# Side-chain replacements in a minibinder against a Urinicoccus acetyltransferase

Target, ribosomal-protein-alanine N-acetyltransferase from Urinicoccus (possibly one domain of it): MEKSYEYVDQFDDFFLKDLDQYDDLKIYRFKDFDLQRVREFLRFNQEAFGQDAIDKFATIFQIYYGNIFLLKERRQDAKIVGIANFSRAWDESKLAYLSDYAIAEEARGQSIGKEFLGIVLEDVKNQGFQRVQLTVDPDNDPAVALYESLGFKKDKFVEKLYGPGEDRYIMDLDLDQLKRD

Starting binder, 75 residues: SGLTLPFYLRRNQKDLSRAMRELFERLRAGGEPDAVADRVAAQIEDPIVQEFFREVARRFIADRPKRQQLLDHLD

The two are predicted to dock like this:
């Protein structure tokens, strides 16, 4: 081969933090574009989002333009049970966009979702970002409540943001106002 | 427009994915990376989407070890 790289060692996920209240759950930042990790991520996305799941070619943009955070058990064969997927704003260097957030159904609870996203948002702040934006279905009351509990504010309501029937709140978080209970 | 750039790029995610898929196919066929990227990008009609694709493709092409891993093994 053209290069003899220690391929696997360079692509391990970056350990970020233990999720103290939930035995054996750990948060990782996706360090690099590793094929095994991409396949696990895509599998989780398909389960969580179905037809709206990101495809494998779209994930390449996330490697170079975003941040992917994983919630999983530490065991070697542990599956992903949550994701937070961010994109950097193109022409606002301190703005991140939360494009996908999900917890696996078997792991769901308000406490897990809030704790995972809170820790992830602190890491995004520590990376030098100042703001996070997202869009959410106005009728998704649990998601809106979760985001508000972390300090997100409704900024705009936009009709047909992604086409007919796709009304959305745009919500915005000043990371200096991040709420951590 | 009244939309911020992140939402504009999300609106065009399907076109970006299609362009990246074509980049992969042409690179796997042995095309010269910069020429293939230019050819694929030129087919994107929206100049904002085209510029974004060019930026990411440039970085992907330059990252030779990761590029080769993905070309060889990503289904």

The site centered on a target helix bearing Phe57, Ile60, Phe61, Tyr64 and Tyr65, which was covered by the binder's first and third helices. The binder's N-terminal region reached target Trp90, Tyr97, Leu161 and Tyr162, while its C-terminal region lay against target Phe33, Leu35 and Lys56.

All structures and binding effects here were model predictions, and experiments might show otherwise. Each trial was made on, and compared with, the best design up to that point, called the template.

## Trial 1. Phe53 to His

With binder Phe53 replaced by His, binding was predicted to be poorer. The phenyl ring had packed against target Phe61, whereas the smaller, more polar histidine found no lasting partner. A new contact between binder Leu9 and target Tyr65 apparently did not make up for the lost aromatic packing.

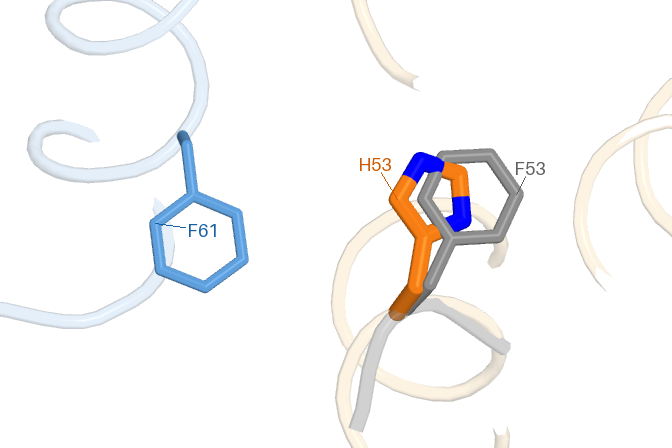
Phe53 to His beside target Phe61, with the old side chain gray, the new one orange and target residues blue. Throughout, dashed lines are the polar contacts of just the one model drawn; only those that persist from model to model count as bonds in the text.

## Trial 2. Arg21 to Lys and Phe60 to Ser

The variant carrying Arg21 to Lys and Phe60 to Ser was computed to be a far worse binder than the template. Binder Arg21 had rested on target Phe57, and binder Phe60 on target Ile60 and Tyr64. The variant could not be placed reliably on the target, so its contacts were unknown. Exchanging a large ring for a small hydroxyl side chain was the more drastic change, but the two effects could not be separated.

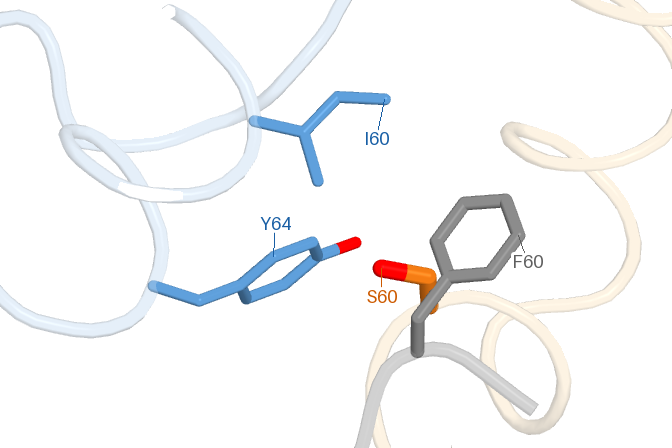
Phe60 to Ser, with target Ile60 and Tyr64.

## Trial 3. Ser17 to Gly

Set against the template, the Ser17 to Gly variant was expected to bind much more weakly. Binder Ser17 had formed a hydrogen bond with target Asp55, while glycine only grazed Asp55, Phe57 and Ala58. Binder Arg59 also lost its hydrogen bond to the backbone of target Tyr64. The missing hydroxyl probably mattered, and glycine's flexibility may also have loosened the first helix.

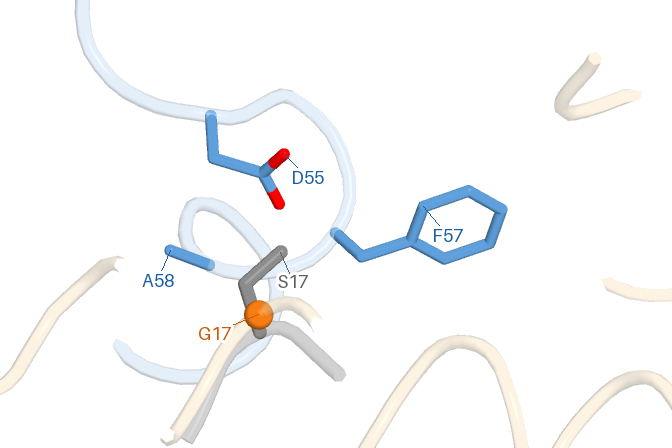
Ser17 to Gly, with target Asp55, Phe57 and Ala58.

## Trial 4. Phe52 to Leu

After replacement of Phe52 with Leu, the modelled binder engaged the target about as before, and the template was kept. Leucine preserved the packing on target Tyr65 and Trp90 but no longer reached Phe61. Binder Phe7 meanwhile traded target Tyr97, Thr135 and Ile170 for Leu161 and Tyr162. An aromatic ring therefore seemed dispensable at binder position 52.

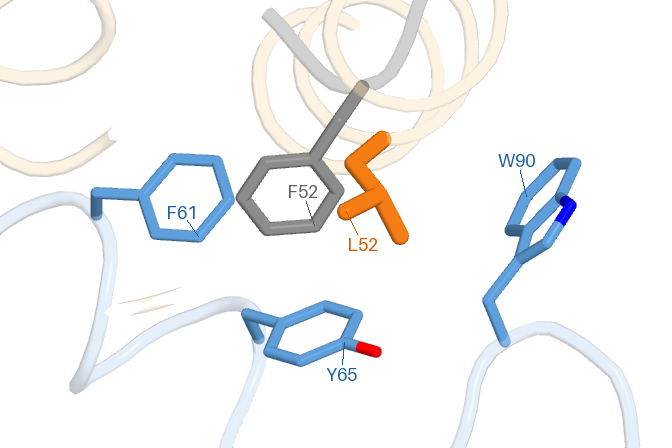
Phe52 to Leu, with target Phe61, Tyr65 and Trp90.

## Trial 5. Met20 to Glu

Once the binder acquired Glu in place of Met20, the predicted complex was far less stable. Methionine had lain against target Phe57, Ile60 and Phe61, whereas glutamate touched Ala58 and Phe61 in a shifted pose. Binder Ser17 lost its hydrogen bond to target Asp55, and binder Arg10 approached the like-charged target Arg168. The cost of burying a carboxylate on this nonpolar patch plausibly drove the rearrangement.

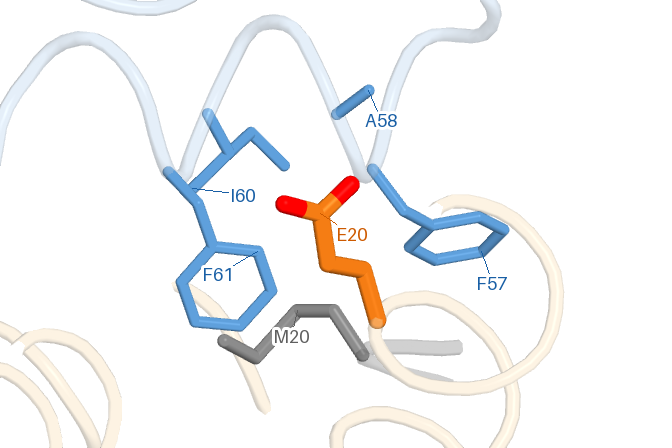
Met20 to Glu, with target Phe57, Ala58, Ile60 and Phe61.

## Trial 6. Phe60 to Ile

For Phe60 to Ile, the computed verdict was strongly destabilizing for binding. The binder's isoleucine still met target Tyr64 but lost target Ile60. Packing of binder Phe24 on target Phe57 and the hydrogen bond from binder Asp63 to target Tyr64 also disappeared. Together with trial 2, this suggested that the position needed phenylalanine's size and shape, and that hydrophobicity alone was insufficient.

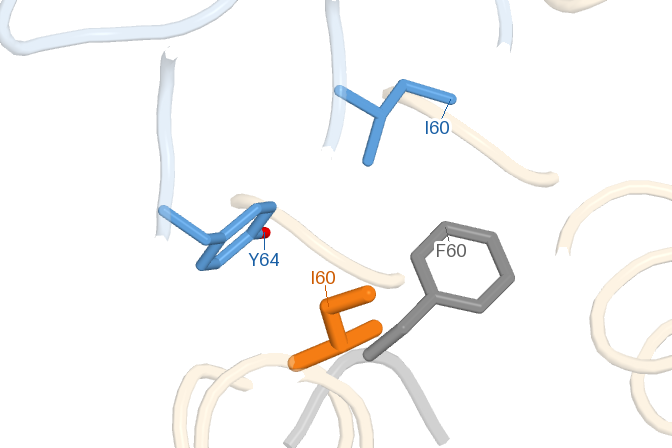
Phe60 to Ile, with target Ile60 and Tyr64.

## Trial 7. Phe24 to Leu

When Phe24 was changed to Leu, the prediction was for poorer binding. Phenylalanine, in the binder's first helix, had spanned target Phe57 and Ile60, but leucine reached only Phe57. Binder Phe60 also lost target Ile60, hinting that the neighboring rings had supported each other over that residue.

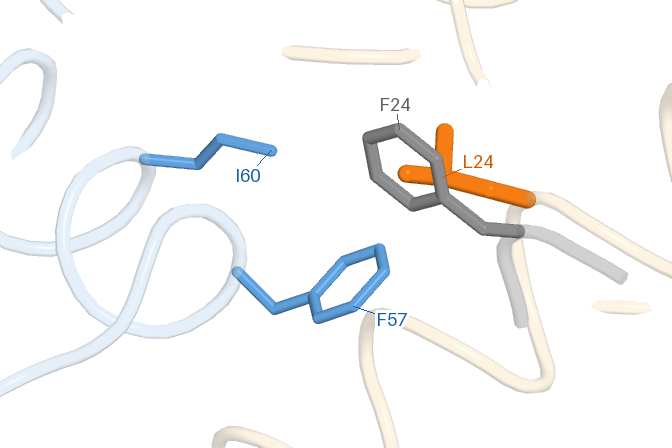
Phe24 to Leu, with target Phe57 and Ile60.

## Trial 8. Leu3 to Ile and Leu70 to Ile

The variant combining Leu3 to Ile with Leu70 to Ile was modelled as a worse binder than the template. In the binder's N-terminal loop, Ile3 failed to maintain leucine's contact with target Leu161. In its fourth helix, Ile70 kept target Phe33 and added Ile60. Binder Phe53 and Glu55 also came away from target Phe61 and Trp90, respectively. These losses may have outweighed the gain, although neither replacement was tested alone.

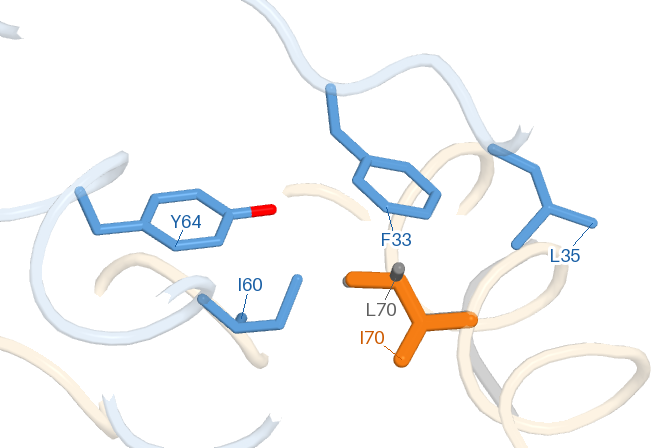
Leu70 to Ile, with target Phe33, Leu35, Ile60 and Tyr64.

## Trial 9. Val56 to Ile and Asp75 to Gln

Compared with the template, the variant with Val56 to Ile and Asp75 to Gln had much weaker predicted binding. Binder Ile56 added target Tyr65 to valine's partners, Phe61 and Tyr64, while binder Gln75 retained the backbone hydrogen bond to target Lys56. However, binder Met20 and Phe53 both lost target Phe61, and binder Arg28 came near the positive charge of target Lys56. Crowding by the extra methyl group was one possible cause, and removal of a negative charge near that lysine was another.

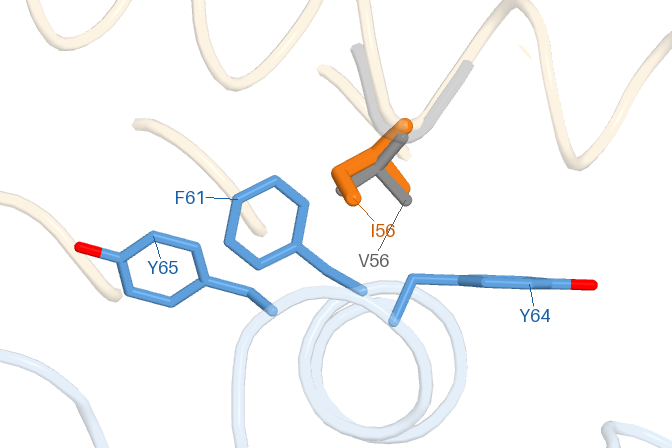
Val56 to Ile, with target Phe61, Tyr64 and Tyr65 and the old binder laid onto the new pose.

## Trial 10. Ser17 to Val and Gln69 to Tyr

Given Ser17 to Val and Gln69 to Tyr, the binder was expected to bind less readily. Valine could not reproduce the serine's hydrogen bond to target Asp55 and made only glancing contact there. Binder Tyr69 packed on target Leu35, as glutamine had. The result was consistent with trial 3 in favoring a hydroxyl at position 17, but a contribution from the tyrosine could not be excluded.

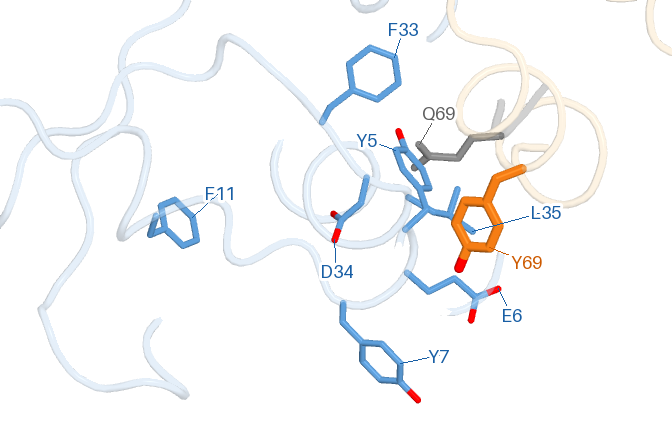
Gln69 to Tyr, with nearby target residues including Phe33, Asp34 and Leu35.

## Trial 11. Arg11 to Leu

With Leu substituted for Arg11, the computed complex was about as stable as before, and the replacement was not retained. The binder exchanged a hydrogen bond to the backbone of target Leu161 for packing on Leu161 and Tyr162. Nearby, binder Pro6 gained target Ser87 and Arg88, while binder Leu5 and Glu51 lost target Trp90. This target loop appeared to accept either polar or nonpolar contact from position 11.

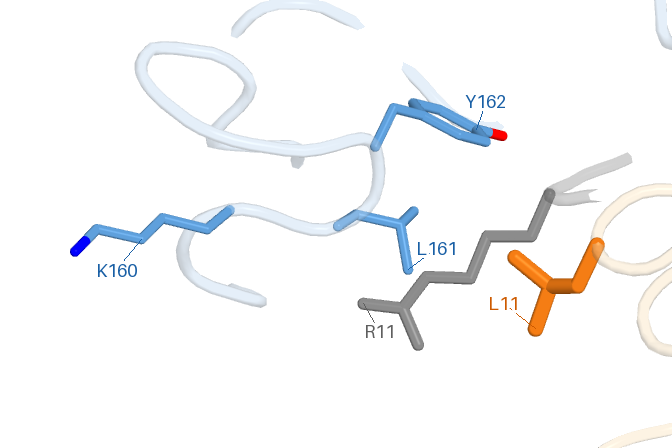
Arg11 to Leu, with target Lys160, Leu161 and Tyr162.

## Trial 12. Gln13 to Arg

The change from Gln13 to Arg was predicted to stabilize binding, and this variant became the template. Glutamine, in the binder's first helix, had packed only on target Ala58. Arginine kept that contact, added target Ile54 and formed a salt bridge with target Asp100. Its length and positive tip probably let it reach an acidic partner that glutamine had left unused. Binder Glu55 and Arg59 also gained packing on target Tyr65.

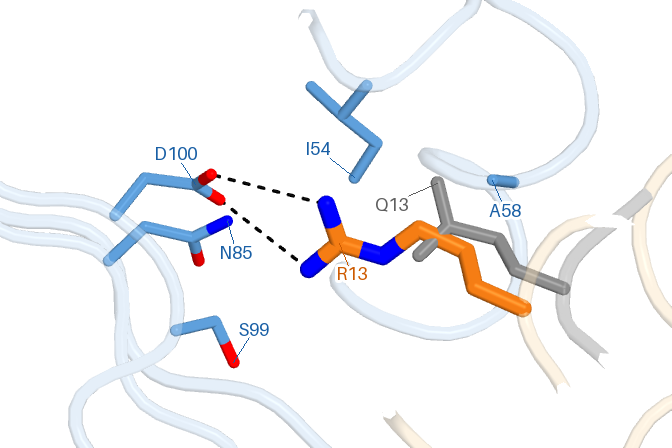
Gln13 to Arg, with target Ile54, Ala58, Asn85, Ser99 and Asp100.

## Trial 13. Asp75 to Asn

Replacing Asp75 with Asn left predicted binding comparable, so the template stayed unchanged. The binder's terminal residue lost its backbone hydrogen bond to target Lys56 and scarcely touched it, while binder Gly2 gained a backbone hydrogen bond to target Lys156. The side-chain charge thus seemed unimportant, which made Val56 to Ile the likelier, though unproven, cause of the decline in trial 9.

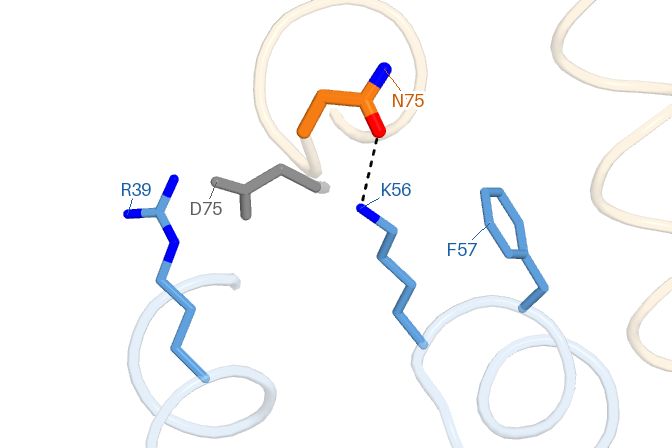
Asp75 to Asn, with target Arg39, Lys56 and Phe57.

## Trial 14. Phe52 to Gln

The Phe52 to Gln variant was computed to be a better binder than the template and took its place. Glutamine, in the binder's third helix, kept target Tyr65 but gave up Phe61 and Trp90. Binder Tyr8 now packed on target Trp90, and binder Pro6 moved from target Ala89 to Thr135. Relief of bulk may have let the N-terminal region settle differently, but the smaller leucine had given no gain on the earlier template. The contacts did not fully explain the improvement.

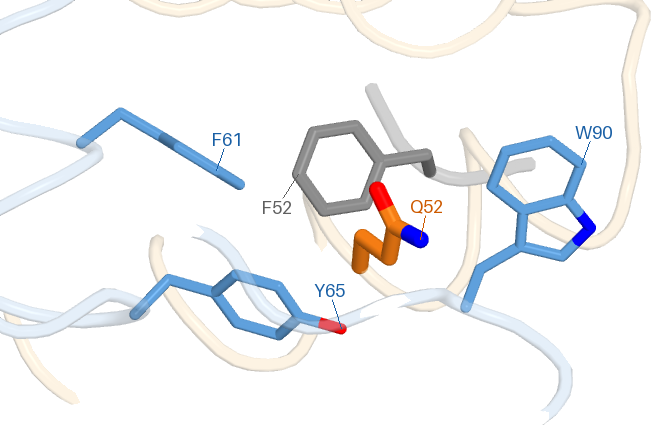
Phe52 to Gln, with target Phe61, Tyr65 and Trp90.

## Trial 15. Phe7 to Gln and Ile48 to Val

Relative to the template, the variant with Phe7 to Gln and Ile48 to Val was predicted to bind more tightly, and both replacements were kept. By this stage, binder Phe7 only brushed target Leu161 and Tyr162. Glutamine packed on Leu161 and formed a hydrogen bond to its backbone. Binder Val48 rested on target Trp90, as isoleucine had, and binder Gln52 gained target Phe61. The new hydrogen bond was a plausible benefit, but the pairing prevented crediting either replacement alone.

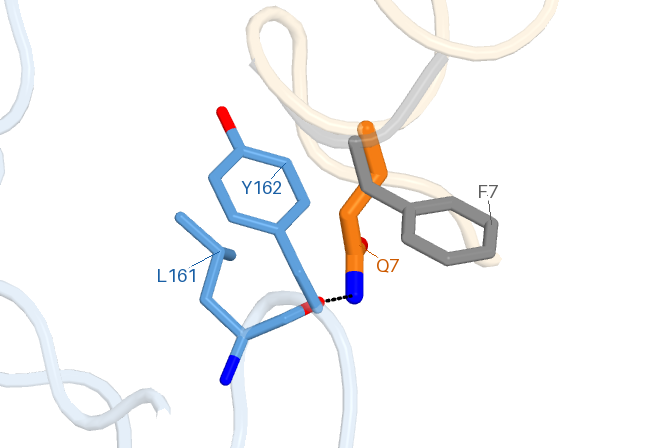
Phe7 to Gln, with target Leu161 and Tyr162.

## Best design and target preferences

Best design overall: SGLTLPQYLRRNRKDLSRAMRELFERLRAGGEPDAVADRVAAQIEDPVVQEQFREVARRFIADRPKRQQLLDHLD

This design carried Phe7 to Gln, Gln13 to Arg, Ile48 to Val and Phe52 to Gln. Its interface was modelled with confidence, and its predicted binding was far better than that of the starting binder.

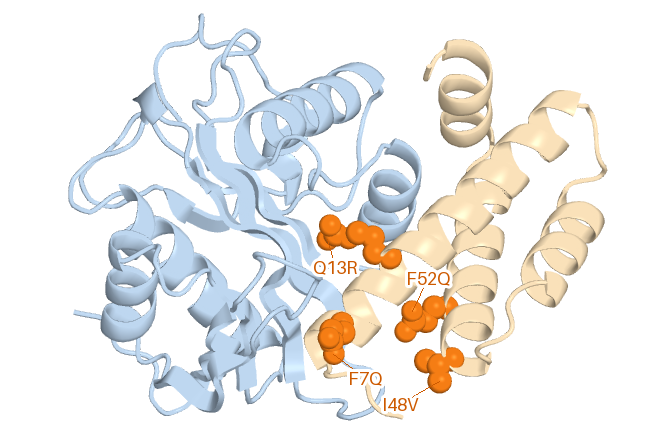
The final complex, with the target pale blue, the binder pale orange and side chains differing from the start as orange spheres.

The predictions favored a closely fitted nonpolar cover over target Phe57, Ile60, Phe61 and Tyr64. On the binder, this meant uncharged Met20, phenylalanine at positions 24, 53 and 60 and, less certainly, a compact Val56. Beside this core, they favored Ser17 for its hydrogen bond to target Asp55 and a long, positive Arg13 reaching target Ser99 and Asp100. Glutamine suited binder position 52, next to target Tyr65, and probably position 7, next to the backbone of target Leu161. Binder positions 11 and 75 tolerated the single replacements tried.

The predictions disfavored a negative charge at binder position 20, smaller side chains at positions 24, 53 and 60, and loss of the hydroxyl at position 17.